Nanobody substitutions against region 4 of Sigma-70

The site on region 4 of Sigma-70 from Lachnospiraceae poses a problem of mixed chemistry. Its largely helical surface sets leucines and aromatic rings among acidic, basic and amide side chains, so a binder has to cover the nonpolar patches without burying polar groups that have no partner. All structures and binding outcomes described here are computed, not measured.

Target sequence: MEAFVEKGNLFLLYSGLLKEKQRQIYEYHILEDMSFTEIGLEMGITRQAAQAVFRKADEKLKFIEENLHLAEKWLSIRRCAEEIQNKARDAEIKALAGEIIHGI

Starting nanobody (VHH) sequence: EVQLVESGGGLVQAGGSLRLFCAASGFTVRDASIAWLRQAPGKRREWVALISSLGLTEYAKSVKDRFTISRDNAKNTVSLQMNSLKPEDTAIYFCAKLDSYGEGVRFSWGQGTQVTVSS

Structure prediction before any mutation:
Amino acid sequence: MEAFVEKGNLFLLYSGLLKEKQRQIYEYHILEDMSFTEIGLEMGITRQAAQAVFRKADEKLKFIEENLHLAEKWLSIRRCAEEIQNKARDAEIKALAGEIIHGI
Amino acid sequence: EVQLVESGGGLVQAGGSLRLFCAASGFTVRDASIAWLRQAPGKRREWVALISSLGLTEYAKSVKDRFTISRDNAKNTVSLQMNSLKPEDTAIYFCAKLDSYGEGVRFSWGQGTQVTVSS
């Protein structure tokens, strides 16, 4: 699969499609650098349970990206907007391109 | 060797603004996912803002609409503009590079910069 499918990108693109518990465990692990033991202590579950929930969430996010390819599409859009920002002389056009680059 | 160095921290009064910088070496910020995290005394380190390798951004709810993460590819830096600061924002702020590695994520950390918000 494509080299651009990082877990940070999957979280930003698709975490809203996860159940609340799945999203929380995924966020703890990938954004707060918590081990599954630490997550287990925080949430009152076993390390194995935390890891199982994380793996199911990760599999779901990967499946969605494999079918939608949004990461690839966003890269193309970003590159086009960066070129517009570099070539435009009008400050308002440059600002609009900047808004696209920042994922509005 | 991946290295990140934070700067721009200091003392500021509530309601004020501060801009933090993260200087990266050993990799290109354009192609990396970079997060800002913070750790207040007696609390766990919590994420604050993320800019992904795709350039998408997101924020923790506690700082959304007050903080802005951005990157400067020419200077190879990531910055965090912090507005409307509150005493609750007092913490050591770290930038980190996030890499997908096997089934997990690998963090490469800076040393942190202190932000103190007085009332």
């Amino acid at each position: 699969m494509e080299a651009f499918v990082e877990k940070g990108n999957l979280f930003l693109l698709y975490s809203g499609l996860l159940k609340e518990k799945q999203r929380q465990i995924y966020e703890y692990h990938i954004l707060e650098d918590m081990s599954f033991t630490e997550i287990g202590l925080e949430m009152g579950i076993t390390r194995q349970a935390a890891q199982a929930v994380f793996r199911k969430a990760d599999e779901k996010l990967k499946f969605i990206e494999e079918n939608l390819h949004l990461a690839e599409k966003w890269l193309s859009i970003r590159r086009c907007a960066e070129e517009i920002q570099n070539k435009a002389r009008d400050a308002e056009i440059k600002a609009l391109a900047g808004e696209i680059i920042h994922g509005i | 060797e991946v290295q990140l160095v934070e700067s721009g921290g200091g003392l500021v009064q509530a309601g004020g603004s501060l801009r933090l910088f993260c200087a990266a070496s050993g990799f290109t910020v354009r192609d990396a996912s970079i997060a800002w995290l913070r750790q207040a005394p007696g609390k766990r380190r919590e994420w604050v803002a993320l800019i992904s390798s795709l350039g998408l951004t997101e924020y923790a709810k506690s700082v959304k609409d007050r903080f802005t993460i951005s990157r400067d590819n020419a200077k190879n830096t990531v910055s965090l503009q912090m507005n409307s600061l509150k005493p609750e924002d007092t913490a050591i702020y770290f930038c980190a590079k996030l890499d997908s590695y096997g089934e997990g994520v690998r963090f490469s950390w800076g040393q942190g910069t202190q932000v103190t918000v007085s009332s």

Numbering is sequential along each chain and follows no antibody scheme. Each step is made on the current lead, initially the starting design, and is compared with it.

The first step changes the binder's Leu54, in CDR2, to Ser, and predicted affinity is much lower. The leucine rests against target Asn9, Ala71 and Leu75, while the serine variant has no reliable bound pose. A short hydroxyl side chain probably leaves this mostly nonpolar patch uncovered.

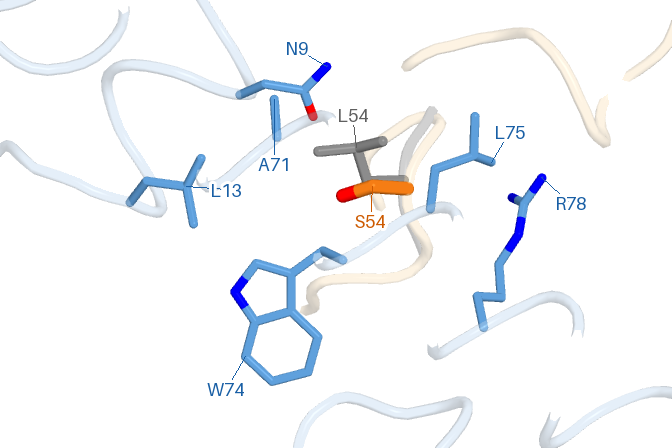
Leu54 to Ser, overlaid on the earlier pose, with the old side chain gray, the new one orange and target residues including Asn9, Ala71 and Leu75 blue. In every panel, a dashed line is a polar contact in that particular model; the text follows the consensus of the predictions, so the two can differ.

Changing Ser52 to Leu and Ser53 to Asp together in CDR2 greatly reduces predicted binding. Both serines hydrogen-bond to target Asn9, and the backbone of Ser53 also bonds to target Arg78. The variant cannot be placed with confidence. Added bulk, added charge or both could be responsible.

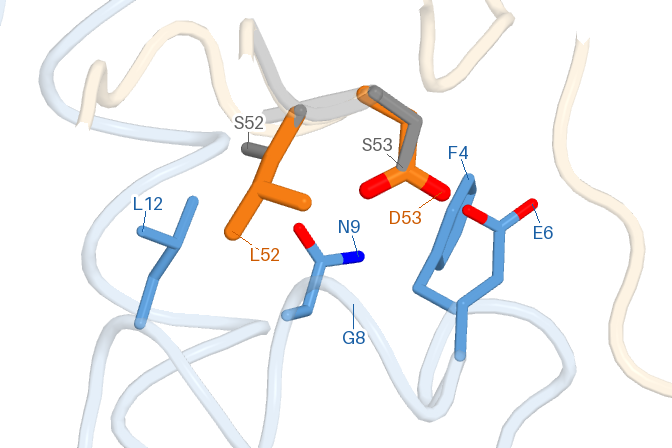
Ser52 to Leu and Ser53 to Asp, overlaid on the earlier pose near target Glu6, Asn9 and Leu12.

With Ser52 to Arg alone, the modelled interface deteriorates sharply. A compact partner for target Asn9 gives way to a long, charged side chain, and no dependable pose emerges. There may be too little room for arginine so close to the target helix.

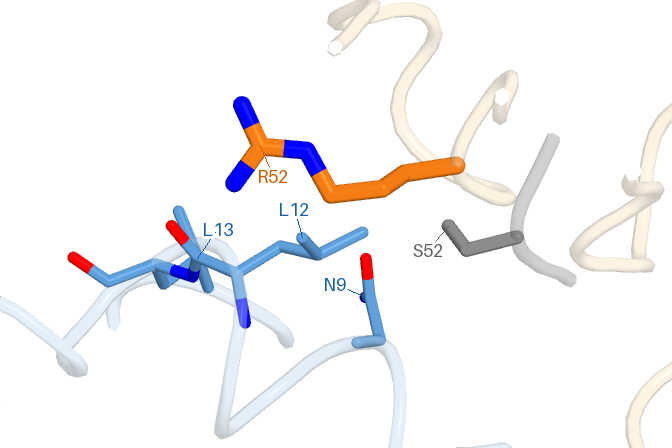
Ser52 to Arg, with target Asn9, Leu12 and Leu13.

Ser52 to Asp makes predicted affinity far lower. Aspartate could in principle accept a hydrogen bond from target Asn9, but the variant has no clear binding mode. Even this modest enlargement may be too much, and a carboxylate is costly to pull out of water.

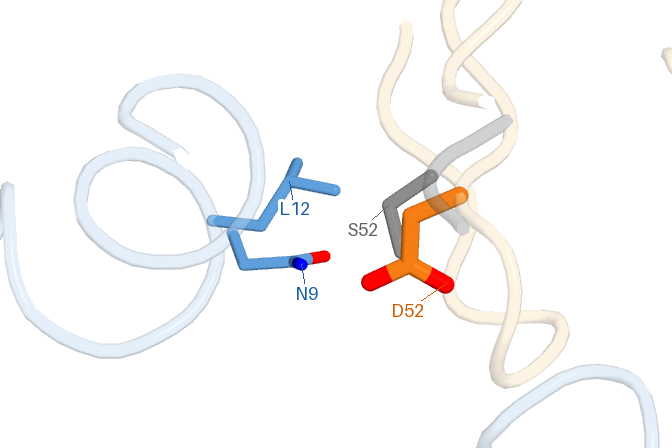
Ser52 to Asp, overlaid on the earlier pose beside target Asn9 and Leu12.

When Ser52 is changed to Tyr, predicted binding is strongly reduced. Tyrosine keeps a hydroxyl but carries it on a large ring, far from where serine meets target Asn9. The pose is again uncertain. Basic, acidic and aromatic replacements faring alike suggests a limit on size.

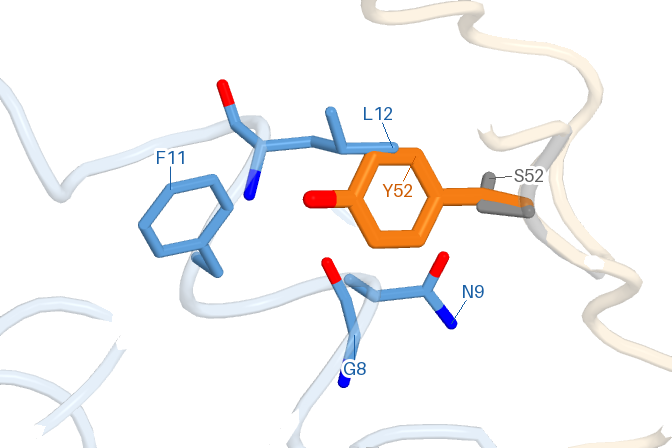
Ser52 to Tyr, overlaid on the earlier pose with target Gly8, Asn9, Phe11 and Leu12.

Further along CDR2, Leu56 to Trp gives much lower predicted affinity. The leucine fits against target Leu12, Leu13 and Trp74, whereas the variant finds no convincing placement. Both side chains are hydrophobic, so the size and rigidity of the indole are the likelier problem.

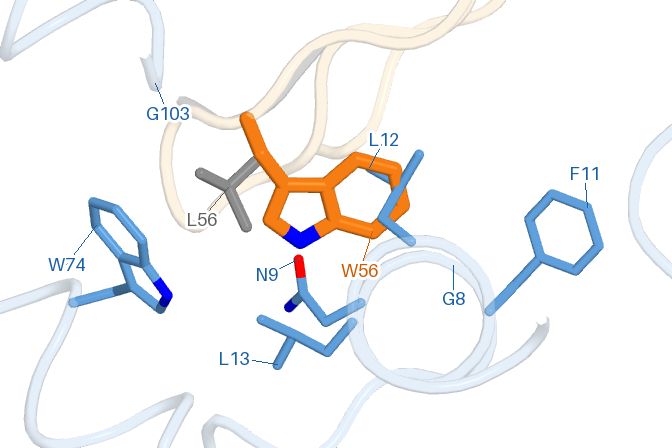
Leu56 to Trp, overlaid on the earlier pose among target Leu12, Leu13 and Trp74.

The next step changes Leu54 to Thr, and the modelled interface deteriorates severely. No trustworthy pose shows what replaces the leucine's contacts with target Asn9, Ala71 and Leu75. Threonine offers a methyl group that serine lacks, but is probably still too short and polar.

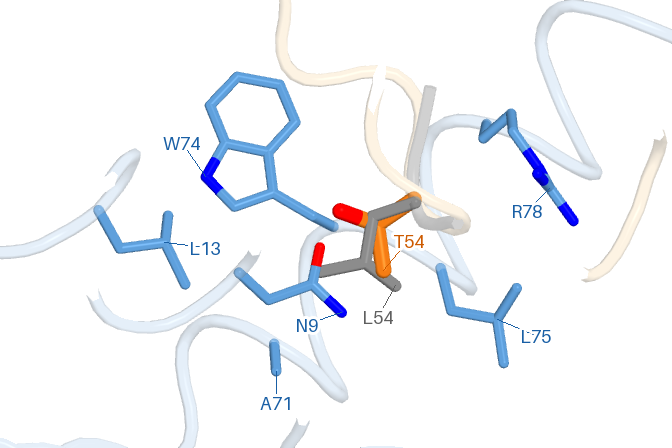
Leu54 to Thr, overlaid on the earlier pose facing target Asn9, Ala71 and Leu75.

Pairing Leu54 to Thr with Val105 to Phe, in CDR3, greatly reduces predicted binding. In the current lead, Val105 lies against target Lys7 and Ile30, while the variant's contacts cannot be assigned. Because Thr54 is very damaging alone, this step says little about the phenylalanine.

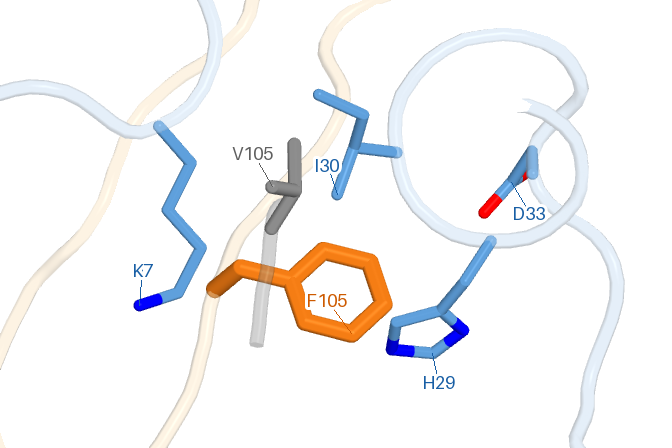
Val105 to Phe, overlaid on the earlier pose near target Lys7, His29, Ile30 and Asp33.

Ser52 to Arg combined with Leu54 to Lys leaves predicted affinity far lower. Two long cations replace residues that meet target Asn9 and its nonpolar neighbours, and the model settles on no firm pose. Arg52 alone causes a large loss, so the lysine's share is unknown.

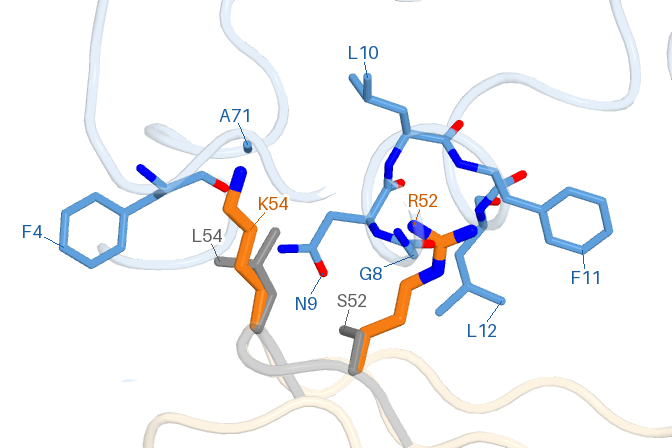
Ser52 to Arg and Leu54 to Lys, overlaid on the earlier pose with target Asn9, Leu12 and Ala71.

In CDR3, Ser100 to Asp sharply reduces predicted binding. The serine only grazes target Glu6 and Lys7, and the variant cannot be reliably positioned, so the contacts do not explain a loss this large. Repulsion from Glu6 or a change in loop shape is possible.

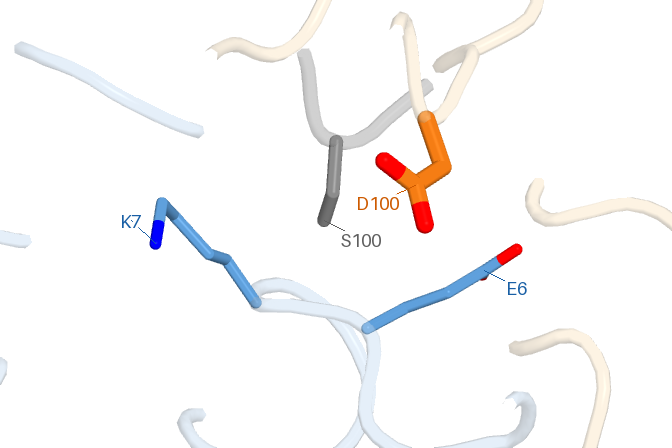
Ser100 to Asp, overlaid on the earlier pose beside target Glu6 and Lys7.

With Ser53 changed to Glu, the modelled interface deteriorates greatly. The serine's hydrogen bonds to target Asn9 and Arg78 give way to an unresolved pose. Although glutamate might pair with Arg78, it is probably too long to preserve the Asn9 bond, and target Glu6 is also nearby. The starting design remains the current lead.

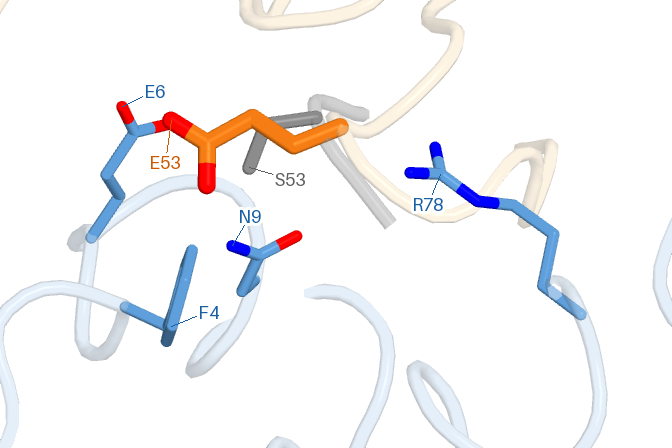
Ser53 to Glu, overlaid on the earlier pose with target Phe4, Glu6, Asn9 and Arg78.

Changing Leu54 to Ile gives higher predicted affinity. Isoleucine touches the same target residues, Asn9, Ala71 and Leu75, and binder Leu56 gains a contact with target Ile104. Moving the branch point may refine the fit. Threonine branches at the same carbon yet fares badly, which points to a need for nonpolar bulk as well. Ile54 is carried forward.

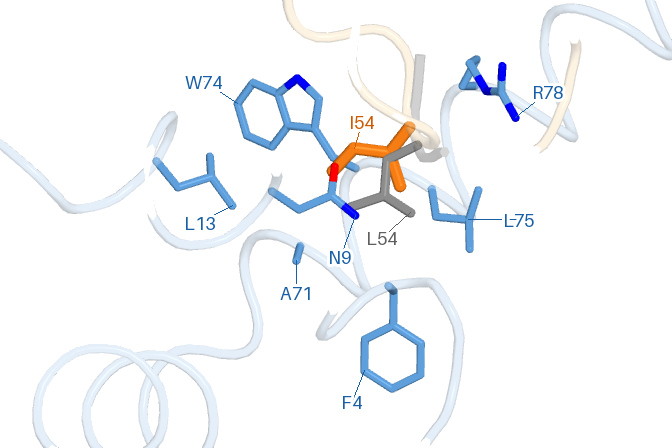
Leu54 to Ile, with target Asn9, Ala71, Trp74 and Leu75.

Ser52 to Ala in CDR2, together with Phe107 to His in CDR3, greatly improves predicted binding. Alanine sits against target Asn9 without the serine's hydrogen bond, suggesting that smallness matters more here than the hydroxyl. Where Phe107 leans on target Ile30, Leu31 and Asp33, histidine keeps a ring against Asp33 and hydrogen-bonds to both that residue and the Ile30 backbone. It plausibly satisfies polar groups that a phenyl ring can only cover.

Elsewhere, binder Trp47 gains contact with target Phe11 and a backbone hydrogen bond to target Glu32, and binder Leu50 shifts from target Leu12 to Gly8. Binder Ser53 loses a hydrogen bond to target Glu6, and binder Ile54 loses touch with target Leu75. Neither substitution is tested alone, so the gain belongs to the pair, and both join Ile54 in the current lead.

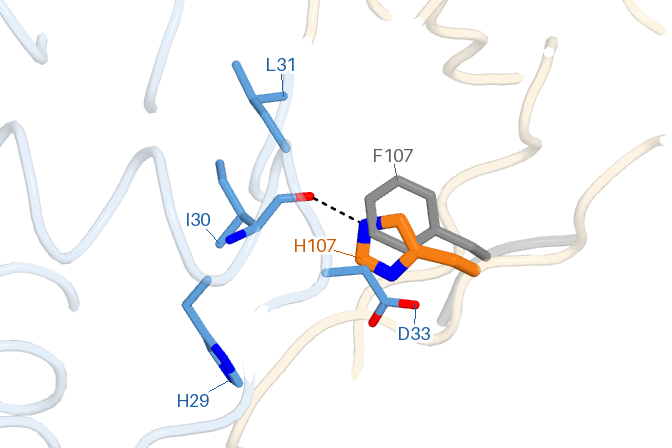
Phe107 to His, with target His29, Ile30, Leu31 and Asp33.

In CDR1, Ser33 to Tyr makes predicted affinity much lower. In the current lead this serine only brushes target Glu6 and Asn9, whereas tyrosine reaches Gly8 and Leu12. Binder Ile54 and Leu56 pick up target Leu75 and Leu13, respectively, but Ile54 loses a backbone hydrogen bond to Asn9. Binder Trp47 and Leu50 part from target Phe11 and Gly8, and binder Asp99 comes close to the like charge of Glu6. The ring seems to make room for itself at its neighbours' expense, and Ser33 stays.

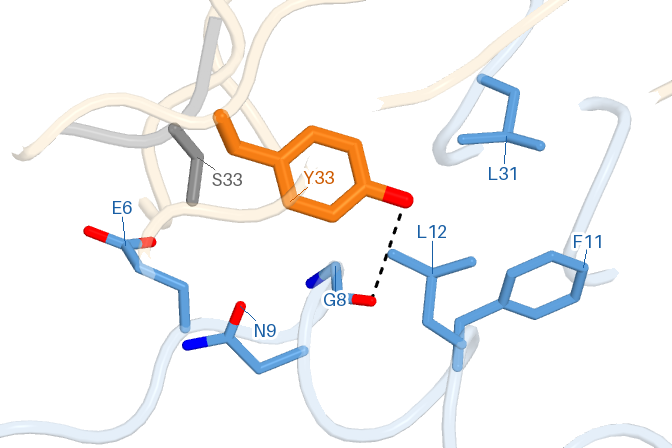
Ser33 to Tyr, with target Glu6, Gly8, Asn9 and Leu12.

When Glu58 in CDR2 is changed to Tyr, predicted binding is reduced. Glutamate contacts target Leu12, and tyrosine covers both Leu12 and Phe11. Binder Leu50 and Ala52 also gain Leu12, and binder Leu56 gains target Leu13. However, binder Trp47, Leu50 and Ile54 lose target Phe11, Gly8 and Trp74, respectively. The large ring may displace better packing than it supplies, and it is not kept.

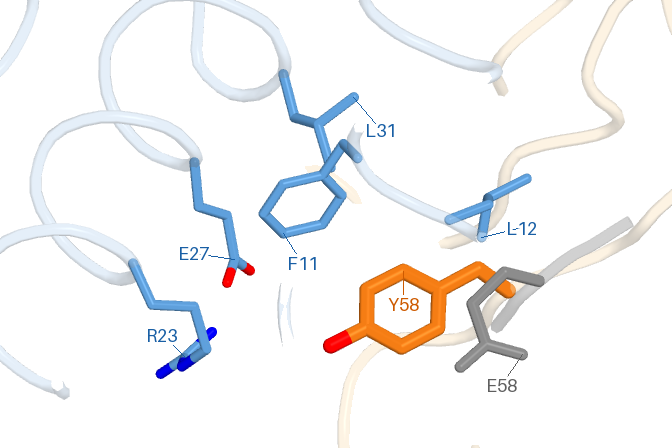
Glu58 to Tyr, with target Phe11, Leu12, Glu27 and Leu31.

With His107 to Lys, the modelled interface deteriorates. Lysine retains the hydrogen bond to the target's Ile30 backbone and forms a salt bridge with Asp33. Binder Leu50 and Ala52 move onto target Leu12, but Leu50 leaves target Gly8 and Leu31, and binder Trp47 leaves target Phe11. A flexible chain may position the binder less well than a compact ring, despite its complementary charge. His107 is retained.

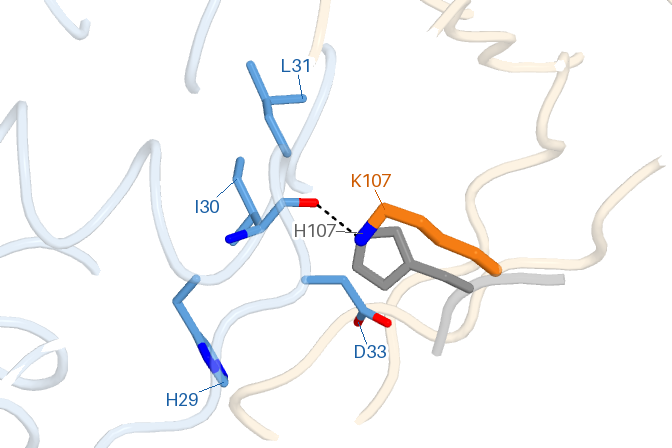
His107 to Lys, with target Ile30, Leu31 and Asp33.

Thr57 to Met in CDR2, combined with His107 to Ala, gives far lower predicted affinity. Position 57 stays peripheral, with threonine skimming target Leu12 and methionine skimming Leu12 and His102. Alanine gives up the histidine's hydrogen bonds and makes no lasting target contact. Binder Leu50 and Ala52 again gain Leu12, while binder Trp47 and Leu50 lose target Phe11 and Gly8, and binder Ile54 loses a backbone bond to target Arg78. Removing the histidine is the likelier cause, though the effects are not separated. Neither substitution is kept.

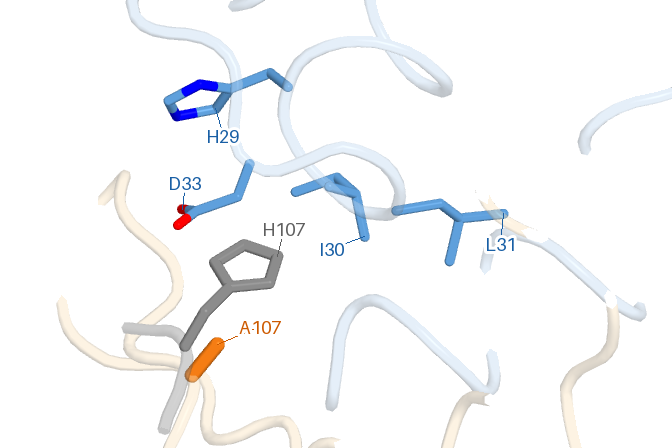
His107 to Ala, with target His29, Ile30, Leu31 and Asp33.

Changing Glu58 to Ile improves predicted binding. Isoleucine keeps the contact with target Leu12 and adds Phe11, as tyrosine does, but here binder Trp47 stays on Phe11 and binder Leu50 stays on target Gly8. Binder Ile54 regains target Leu75, while Leu50 loses target Leu31. A compact hydrocarbon appears to suit this nonpolar patch better than a carboxylate, without crowding its neighbours. Ile58 is carried forward.

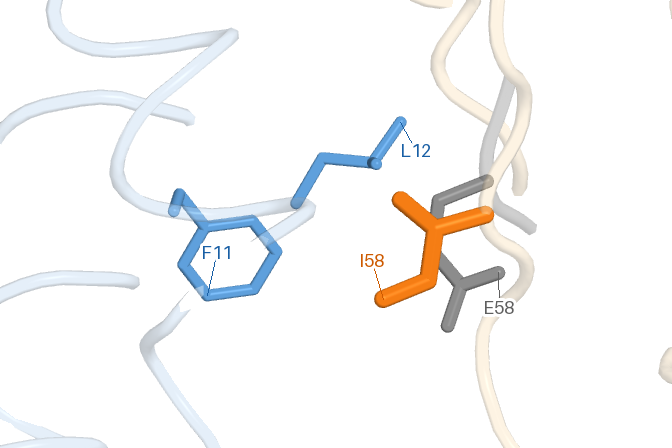
Glu58 to Ile, with target Phe11 and Leu12.

The best design overall combines Ser52 to Ala, Leu54 to Ile, Glu58 to Ile and Phe107 to His. Its predicted affinity is much higher than that of the starting nanobody, and its interface is modelled with confidence.

Final sequence: EVQLVESGGGLVQAGGSLRLFCAASGFTVRDASIAWLRQAPGKRREWVALIASIGLTIYAKSVKDRFTISRDNAKNTVSLQMNSLKPEDTAIYFCAKLDSYGEGVRHSWGQGTQVTVSS

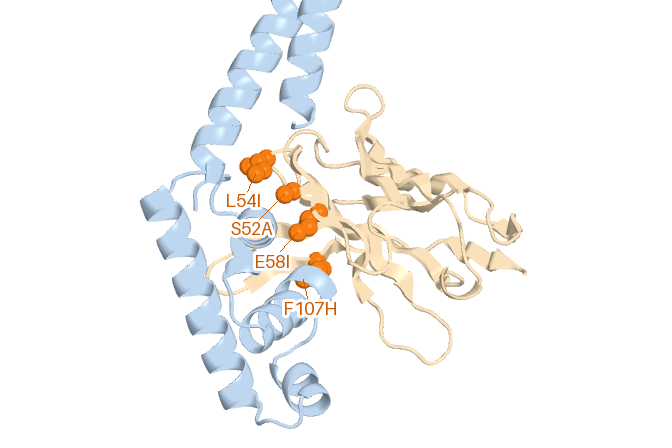
The whole final complex, with the target pale blue, the binder pale orange and the side chains that differ from the start shown as orange spheres.

The predictions favor a binder whose CDR2 fits closely around target Asn9 and Leu12. That means a very small residue at binder position 52, serine at 53 to hydrogen-bond with Asn9, and medium-sized aliphatic side chains at 54, 56 and 58 to cover target Phe11, Leu12, Leu13, Trp74 and Leu75. In CDR3, they favor histidine at 107 over lysine, as a partner for target Asp33 and the Ile30 backbone. Salt bridges from binder Arg30, Asp31, Arg44 and Glu103 complete the modelled interface, though no step tests them.

The predictions argue against bulk at binder positions 33 and 52, large rings at 56 and 58, short polar residues at 54, and acidic residues at 52, 53 and 100. They also favor keeping binder Trp47 against target Phe11 and binder Leu50 against target Gly8. Once these contacts form, every variant that loses them has lower predicted affinity, whatever it gains elsewhere.